# Fitting an antibody to a helical site on a transcriptional activator

This site on a transcriptional activator from Streptosporangiaceae posed a mixed chemical problem. Leucine, valine and tryptophan side chains lay among charged groups and exposed backbone, so a binder had to cover nonpolar surface without leaving the neighbouring polar atoms stripped of water and unpaired.

Target sequence: MLTEADEAARHAPNLALGYGHVPIYKMGVSIVLGDAGTAIDHAKEVVPNQIPTLERRGSYYTGIAEAYTLWGKTDRAVRALLIAEKIAPSEVRRSGTRQVITELLHRDPHSKLSGLRGLARRVGVTL

Starting antibody Fv: VH: QVQLVQSGAEVKKPGASVKVSCKAFGYTSTFQAMHWVRQAPGQGLEWVGWIITYRGIINYAQKFQGRVTMTRDTSISTAYMELSRLRSDDTAVYYCARGGKDNSTMAIWGQGTMVTVSS VL: DIQMTQSPSSVSASVGDRVTIACRASESIDDELNWYQQRPGKAPQLLIYAASTLESGVPSRFSGSGSGTDFTLTINSLQPEDFATYYCQQGYRPPSTFGGGTKLEIK

Folding the sequences together gives this model.
């Protein structure tokens, strides 16, 4: 399993070569399968400061937020989104991330998730 | 208050297909899974699979891979499970169930649809 | 796939008794263990999620505990309506899997 994923990552033309590419690829596969727990396990194999571009580092955190939203860990999802925004503001404005923000807003009727509504305003998400 | 209402009982011959519907009343999210679970007479619960509208996520238990198709029509808030090449051991009550806070739970259940496969 | 082993398969008890049902996962599922009650002829109902959190409306005589691989459901002071079949279910990763069930019968 891991050896096959390693070879796929090395030979896939749409995967960037560099630090963390195999664990980040596996995180994405786990999200598409709905397996948020495994997605986060793969994310933990990554040292974020070693991800080579700000865009990829931002995308790593939006992926974590997506996984935590599927999992139901809404406070952790918001924290990951705020980190992603600080690193790469364009990544939180993408349509996939805006869907995540919209879902978190629906799950926070009493405005308990600190920073969420400010983020939503900055990226133009309203209910 | 979410409510799930399933289509009526079906009697099928071996080799046929059956398509069970599950209509949701009340609020739904594209991130919430619709699970399908079956229970043969006198037996335990068996997970068939789930569909999540968000990202088009679909997962089937290995035993059903290749015979089951799960779809949804969001315009009428309805999920479907189709099982093909039926055999007598597919005789069961088929439930739809919606995820709760996360998709790992089945917080709301339909009433069940009896599917009987007999020659 | 994660296998869920439930014990006992049945138990006879009287109103007022304390009953404990065990569930074991073949690998760690952290706290992603759910409990369901199914009365005859009815759909299952969620009792407990995340190993120990009671679903809204569930009586406090029900409790859950455990993490990792070993989990228990405890029913204190059994009531007539508690005679049903109980299932554990792991929600850690697909495919989701259920224990074999525990039938709780009146003595």
């Amino acid at each position: 399993m891991l050896t096959e994923a390693d070879e796929a990552a090395r030979h896939a033309p749409n995967l960037a070569l560099g630090y963390g590419h195999v664990p980040i690829y596996k995180m994405g596969v786990s999200i598409v399968l709905g397996d948020a727990g495994t997605a986060i396990d793969h994310a933990k194999e990554v040292v974020p400061n070693q991800i080579p571009t700000l865009e990829r580092r931002g995308s790593y955190y939006t992926g974590i937020a997506e996984a935590y939203t599927l999992w139901g860990k809404t406070d952790r999802a918001v924290r990951a989104l705020l980190i992603a925004e600080k690193i790469a503001p364009s990544e939180v404005r993408r349509s996939g991330t805006r869907q995540v923000i919209t879902e978190l807003l629906h799950r926070d009727p009493h405005s308990k998730l600190s920073g969420l509504r400010g983020l939503a305003r900055r990226v133009g998400v309203t209910l | 208050q979410v409510q799930l209402v399933q289509s009526g009982a079906e009697v099928k011959k071996p080799g046929a297909s059956v398509k069970v519907s599950c209509k949701a009343f009340g609020y739904t999210s594209t991130f919430q899974a619709m699970h399908w679970v079956r229970q043969a007479p006198g037996q335990g619960l068996e997970w068939v699979g789930w569909i999540i509208t968000y990202r088009g996520i679909i997962n089937y238990a290995q035993k059903f891979q290749g015979r089951v198709t799960m779809t949804r029509d969001t315009s009428i808030s309805t999920a479907y499970m189709e099982l093909s090449r039926l055999r007598s051991d597919d005789t069961a009550v088929y439930y739809c169930a919606r995820g709760g806070k996360d998709n790992s739970t089945m917080a709301i259940w339909g009433q069940g649809t009896m599917v009987t496969v007999s020659s | 796939d994660i296998q869920m082993t439930q014990s006992p398969s049945s138990v006879s008890a009287s109103v007022g008794d304390r009953v404990t049902i065990a569930c074991r996962a073949s690998e760690s599922i952290d706290d992603e263990l759910n409990w369901y009650q199914q009365r005859p002829g009815k759909a299952p109902q969620l009792l407990i999620y995340a190993a120990s959190t009671l679903e809204s409306g569930v009586p406090s005589r029900f409790s859950g505990s455990g993490s990792g691989t070993d989990f228990t459901l405890t029913i204190n002071s059994l009531q007539p309506e508690d005679f049903a079949t109980y299932y554990c279910q792991q929600g850690y990763r697909p495919p989701s899997t259920f224990g074999g069930g525990t039938k709780l019968e009146i003595k």

All structures and effects described here came from computation, and none was measured by experiment.

Numbering ran sequentially along each chain, without an antibody numbering scheme. Binder residues are labelled heavy or light, and all others belong to the target. Each trial began from the running best, initially the starting design.

## The heavy-chain loops and the target's helices

Trial 1 combined heavy F31R, heavy D102R and heavy N103Q. Heavy F31, in CDR-H1, had nestled among target T69, L70, Q99, V100 and E103. In CDR-H3, heavy D102 had rested against W71 and G72, while heavy N103 had grazed L70. The set was a predicted downgrade to binding and was dropped.

Heavy R31 kept only the contact with E103, and heavy R102 brought its positive charge near K73. Heavy Q103 made hydrogen bonds to the backbone of G34 and W71. Lost nonpolar packing and charge repulsion plausibly outweighed those bonds.

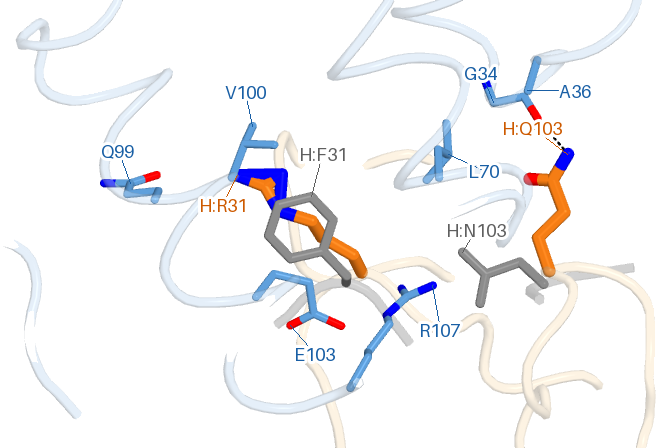
Heavy F31R and heavy N103Q near target G34, L70, V100 and E103, with old side chains gray, new ones orange and target residues blue. Only one of the repeated predictions is pictured each time, with dashes for its possible hydrogen bonds; the text follows the consensus of the predictions, so the two can differ.

Trial 2 paired heavy F31R with heavy R55Y. The ring of heavy F31 had lain against target L70, V100 and their neighbours, and heavy R55, in CDR-H2, had formed a salt bridge with E66. With both applied, contact with the target was expected to weaken greatly, and the starting design stayed.

The variant could not be placed reliably on the target. Giving up ring packing and a charge pair together was a likely cause.

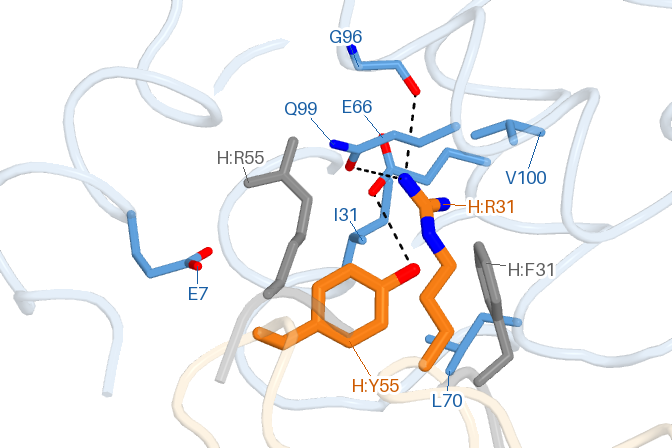
Heavy F31R and heavy R55Y, with target E66, L70, Q99 and V100.

## Around the target's G34 and D35 loop

Trial 3 introduced heavy I58A, light E32Y and light P94F. Heavy I58 had made no consistent target contact. Light E32, in CDR-L1, had hydrogen-bonded to target W71, and light P94, in CDR-L3, had leaned on D35. The combination was a computed loss for binding and was set aside.

Light Y32 touched W71 and K73 but lacked the hydrogen bond. Light F94 covered G34 and D35, bonding to D35 through its backbone, while heavy A58 remained out of contact. Heavy I57 exchanged G34 and L70 for V32. Either that rearrangement or the missing W71 bond could have contributed.

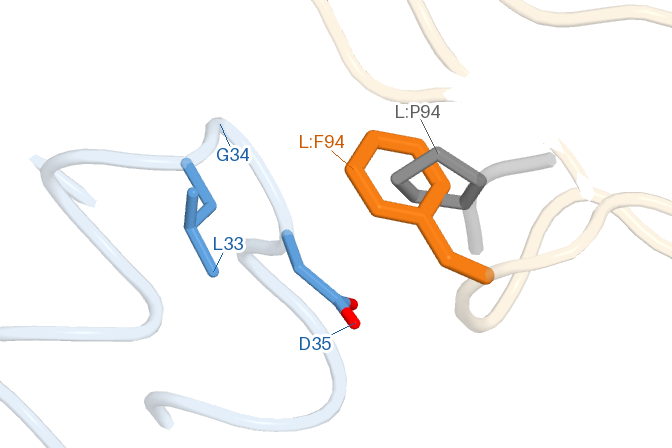
Light P94F beside target L33, G34 and D35.

Trial 4 changed CDR-H2 through heavy Y54W and heavy I57K. Heavy Y54 had hydrogen-bonded to target E66 and touched Q99, and heavy I57 had sat against G34 and L70. In the prediction, the pair appeared to impair binding severely and was not kept.

No dependable bound arrangement emerged. Tryptophan lacks tyrosine's hydroxyl, and lysine's charge is costly to bury beside a leucine, so either replacement might have been responsible.

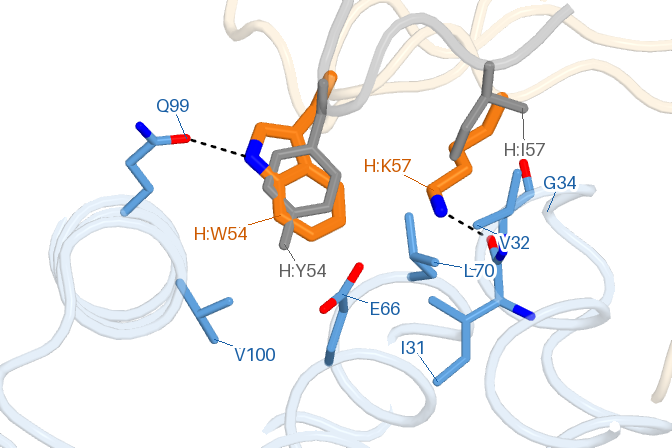
Heavy Y54W and heavy I57K, with target G34, E66, L70 and Q99.

## CDR-H1 and the helix bearing target E103

Trial 5 joined heavy S29N to heavy F31L. Heavy S29 had hydrogen-bonded to target E103, which heavy F31 had also touched while reaching across to L70. Binding of this variant was expected to fall far below that of the running best, so it was discarded.

Its position on the target was too uncertain for contacts to be read. Leucine is hydrophobic but lacks phenylalanine's broad, flat face, which suggested that shape mattered here, although the longer asparagine could equally have spoiled the fit.

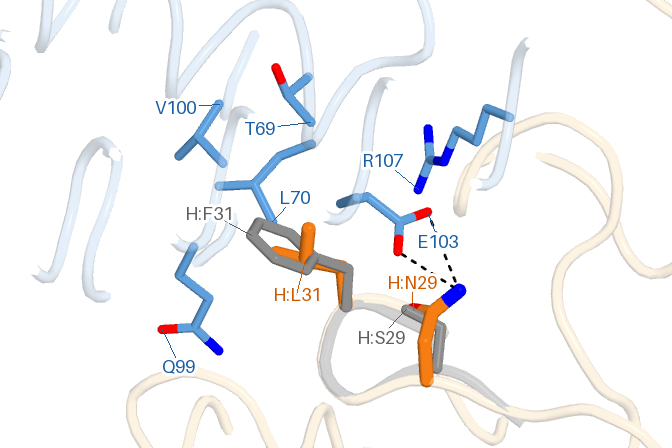
Heavy S29N and heavy F31L near target T69, L70, V100 and E103.

Trial 6 comprised heavy Y27F, heavy Y54D and heavy D102E. Heavy Y27 had touched target H106, heavy Y54 had engaged E66 and Q99, and heavy D102 had met W71 and G72. These replacements left the antibody a weaker predicted binder and were not adopted.

The antibody shifted on the target, and neither heavy F27 nor heavy D54 held a lasting contact. Heavy E102 formed a salt bridge with K73, which apparently could not offset the losses. An aspartate would also be a poor partner for acidic E66.

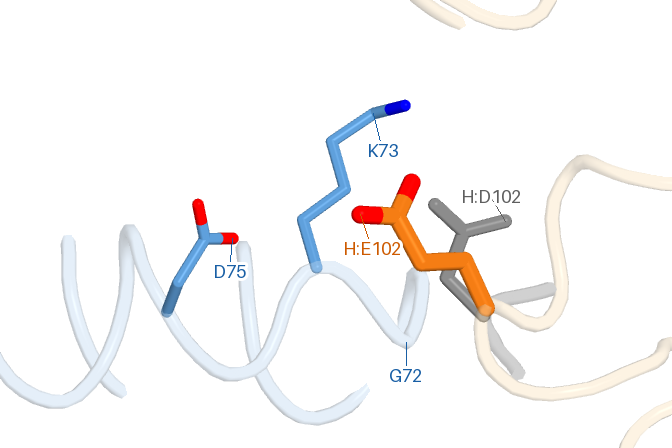
Heavy D102E with target G72, K73 and D75, the old binder laid onto the new pose.

## The CDR3 loops near target D41 and W71

Trial 7 brought together heavy K101Y and light Y92K. The backbone of heavy K101 had hydrogen-bonded to target R107, and light Y92 had hydrogen-bonded to D41. The pair amounted to a large upgrade in predicted binding and became the running best.

Light K92 formed a salt bridge with D41 and lay against G37 and W71. Heavy Y101 rested on R107 and bonded to the backbone of H106. Placing a positive charge beside an acid while removing one near an arginine offered a reasonable explanation, but this trial could not divide the credit.

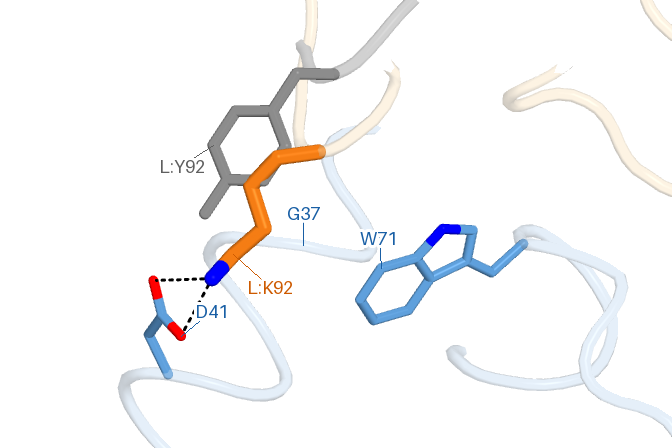
Light Y92K among target G37, D41 and W71.

Trial 8 made the single replacement light P94A, where proline had pressed against target D35. With it applied, contact with the target was predicted to strengthen, and it was carried forward.

Light A94 still touched D35 and added a backbone hydrogen bond to it. Unlike proline, alanine has a backbone NH to donate, which probably helped. Phenylalanine had also made a backbone bond in trial 3, where other changes may have masked any benefit. Elsewhere, light D30 no longer sat near the like charge of D41.

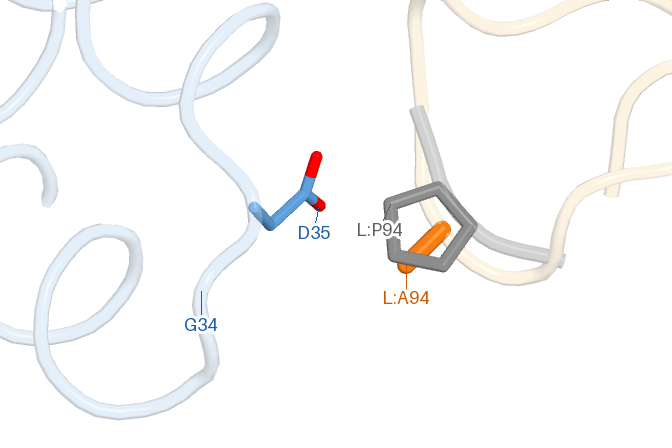
Light P94A next to target G34 and D35.

Trial 9 tested heavy M34I with heavy S104F. Heavy M34, in CDR-H1, had no regular target partner, and heavy S104, in CDR-H3, had only brushed target W71. The pair was computed to be roughly binding-neutral, leaving the running best in place.

Heavy I34 stayed out of contact. Heavy F104 settled against W71, but light E32 lost its hydrogen bond to that residue, so the new interactions may merely have replaced an old one.

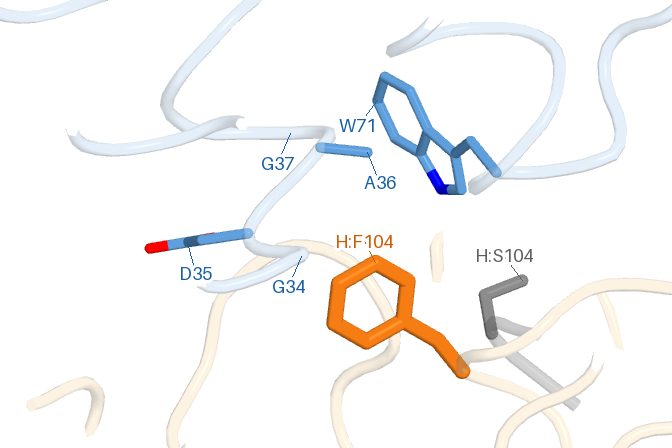
Heavy S104F with target G34, D35, G37 and W71.

Trial 10 examined light K92F alone. In the running best, the lysine had a salt bridge with target D41 and a backbone hydrogen bond with G37. The replacement appeared to impair modelled binding, so lysine was retained.

Light F92 lay against W71 but made neither polar interaction. This isolated change suggested that pairing with D41 was worth more at this position than aromatic packing.

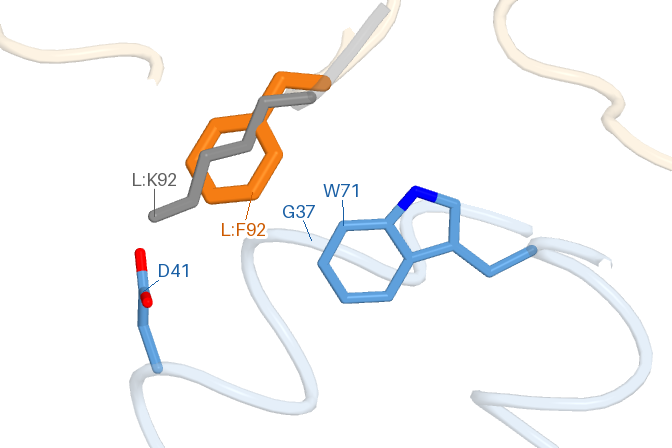
Light K92F among target G37, D41 and W71.

Trial 11 added a methyl group through light G91A, at a CDR-L3 position that had skimmed target W71. Binding was expected to stay about level with the running best, and glycine remained.

Light A91 was just as marginal to W71. The methyl seemed to be tolerated without finding anything useful to cover.

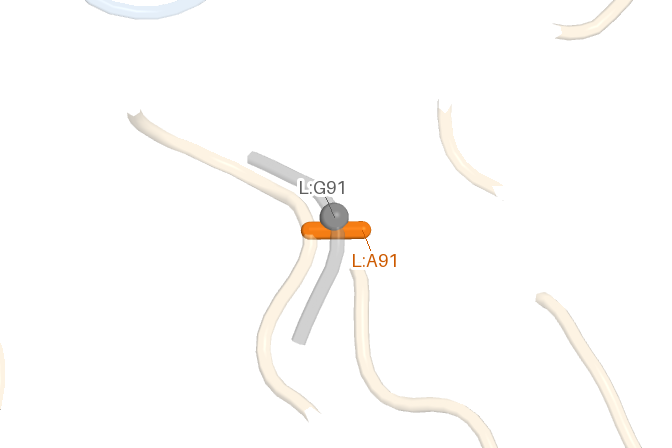
Light G91A, with no target residue near enough to be drawn.

Trial 12 combined heavy Y101L, heavy D102F and light R93K. Heavy Y101 had lain against target R107, and heavy D102 by then only grazed W71 and G72. Light R93 had hydrogen-bonded to T38 and formed a salt bridge with D41. The set left the antibody a stronger predicted binder and became the running best.

Heavy F102 covered W71 and G72, and neighbouring heavy N103 gained a backbone-to-backbone hydrogen bond with W71. Light K93 preserved the D41 salt bridge, while heavy L101 made only glancing contacts. An aromatic ring suits a tryptophan surface better than a carboxylate does, a plausible source of the gain, though that replacement was not tested alone.

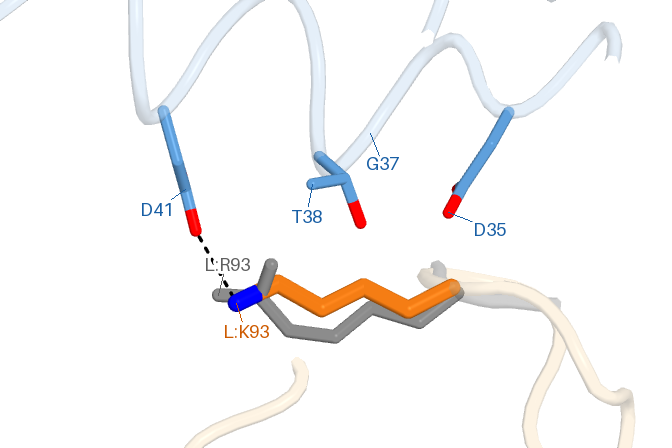
Light R93K near target D35, G37, T38 and D41.

## CDR-H2 between target V32 and E66

Trial 13 applied heavy I57N, heavy F102N and light K92Y. Heavy I57 had fitted against target V32, L33, G34 and L70, heavy F102 had covered W71 and G72, and light K92 had paired with D41. The result was a downgrade in computed binding, and none was kept.

Heavy N57 bonded to the backbone of I31 and V32 but let go of L33 and L70. Heavy N102 scarcely reached its partners, and light Y92 offered D41 a hydrogen bond in place of the salt bridge. The added polar bonds probably failed to repay the lost packing and charge pairing.

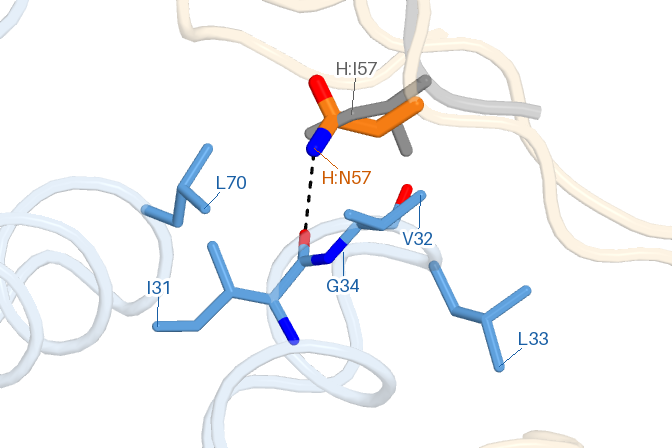
Heavy I57N with target I31, V32, L33, G34 and L70.

Trial 14 exchanged one basic residue for another with heavy R55K, at the salt bridge to target E66. Contact with the target was predicted to persist essentially unchanged, and arginine stayed.

Heavy K55 made the same bridge, suggesting that positive charge mattered more than the shape of the group carrying it.

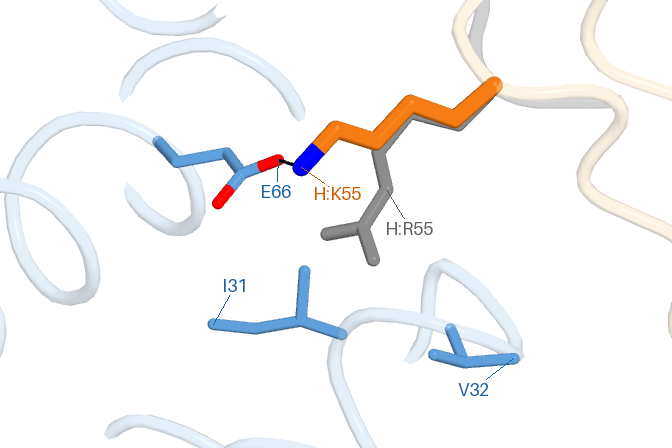
Heavy R55K beside target I31, V32 and E66.

## CDR-H3 and the turn at target G72

Trial 15 restored tyrosine through heavy L101Y, where leucine had lightly touched target W71, G72 and R107. The replacement was approximately binding-neutral in the prediction, so leucine was kept.

Heavy Y101 contacted and hydrogen-bonded to T74 and R107, but heavy F102 lost its packing against W71, and the effects may have cancelled. The tie also suggested that the gain in trial 12 had come from the other replacements in that set.

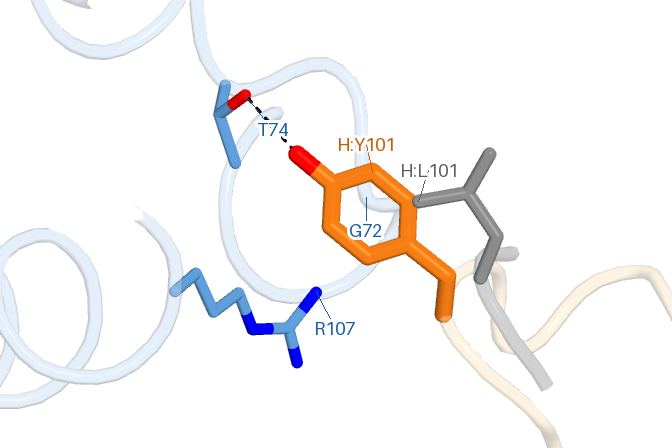
Heavy L101Y near target G72, T74 and R107.

Trial 16 used heavy F102Y to add a hydroxyl to the ring lying on target W71 and G72. It appeared to have no appreciable effect on predicted binding and was not carried forward.

Heavy Y102 covered the same residues, so the shared aromatic ring was probably the useful part.

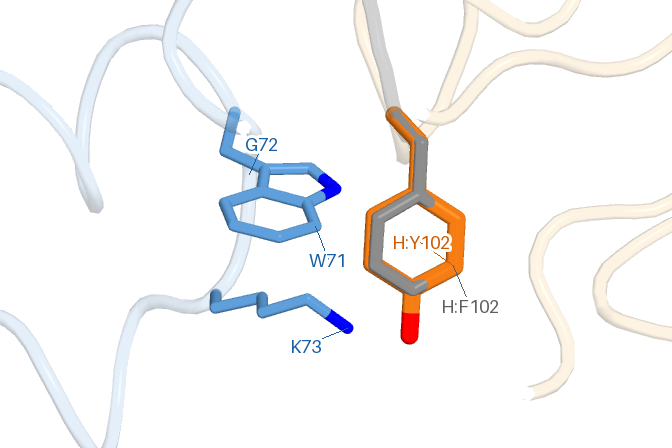
Heavy F102Y against target W71, G72 and K73.

Trial 17 paired heavy F102V with heavy N103K. Heavy F102 had rested on target W71 and G72, while heavy N103 had touched L70 and hydrogen-bonded to the backbone of L70 and W71. Binding was expected to decrease relative to the running best, and the pair was rejected.

The smaller heavy V102 hardly reached W71 or G72. Heavy K103 lost the asparagine's bonds and approached positively charged K73. Reduced coverage, missing bonds and repulsion could each have played a part.

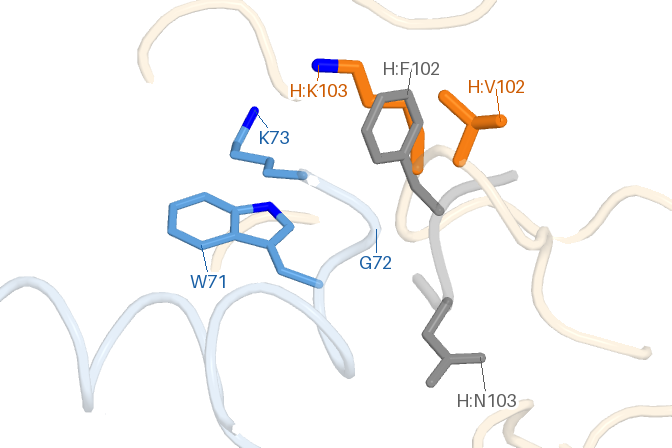
Heavy F102V and heavy N103K with target W71, G72 and K73, the old binder laid onto the new pose.

## The interface as a whole

The overall best design came from trial 12. It differed from the start by heavy K101L, heavy D102F, light Y92K, light R93K and light P94A. Its predicted binding was far better than that of the starting design, and its interface was modelled with confidence.

Final sequence: VH: QVQLVQSGAEVKKPGASVKVSCKAFGYTSTFQAMHWVRQAPGQGLEWVGWIITYRGIINYAQKFQGRVTMTRDTSISTAYMELSRLRSDDTAVYYCARGGLFNSTMAIWGQGTMVTVSS VL: DIQMTQSPSSVSASVGDRVTIACRASESIDDELNWYQQRPGKAPQLLIYAASTLESGVPSRFSGSGSGTDFTLTINSLQPEDFATYYCQQGKKAPSTFGGGTKLEIK

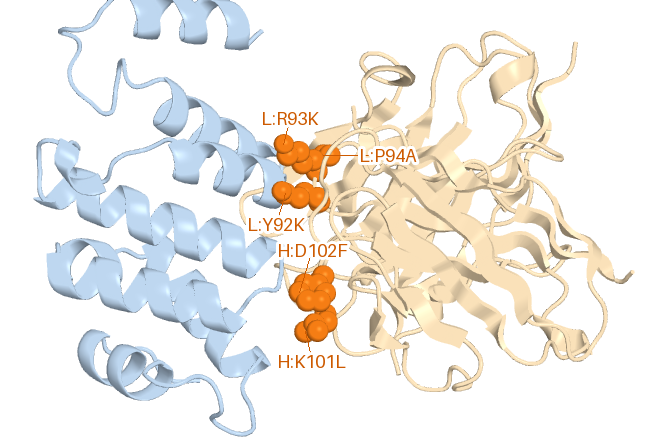
The whole final complex, with the target pale blue, the binder pale orange and side chains that differ from the start as orange spheres.

The predictions favored positive charges opposite target D41 and E66: lysine at light 92 and a basic residue at light 93 for the former, and arginine or lysine at heavy 55 for the latter. They also favored alanine at light 94, with its backbone free to bond to D35, and phenylalanine or tyrosine at heavy 102 over W71 and G72. Heavy 101 accepted leucine or tyrosine.

Around target L70, the preferred designs retained nonpolar heavy F31 and heavy I57. Hydrogen bonds ran from heavy S29 to E103, heavy Y54 to E66, heavy N103 to the target backbone and light E32 to W71. Support for these residues was less direct, because each was changed only in combination.

The computed trends argued against trading that nonpolar packing for charged or small polar groups, bringing positive charge from CDR-H3 close to target K73, or giving up a salt bridge to D41 for another aromatic ring.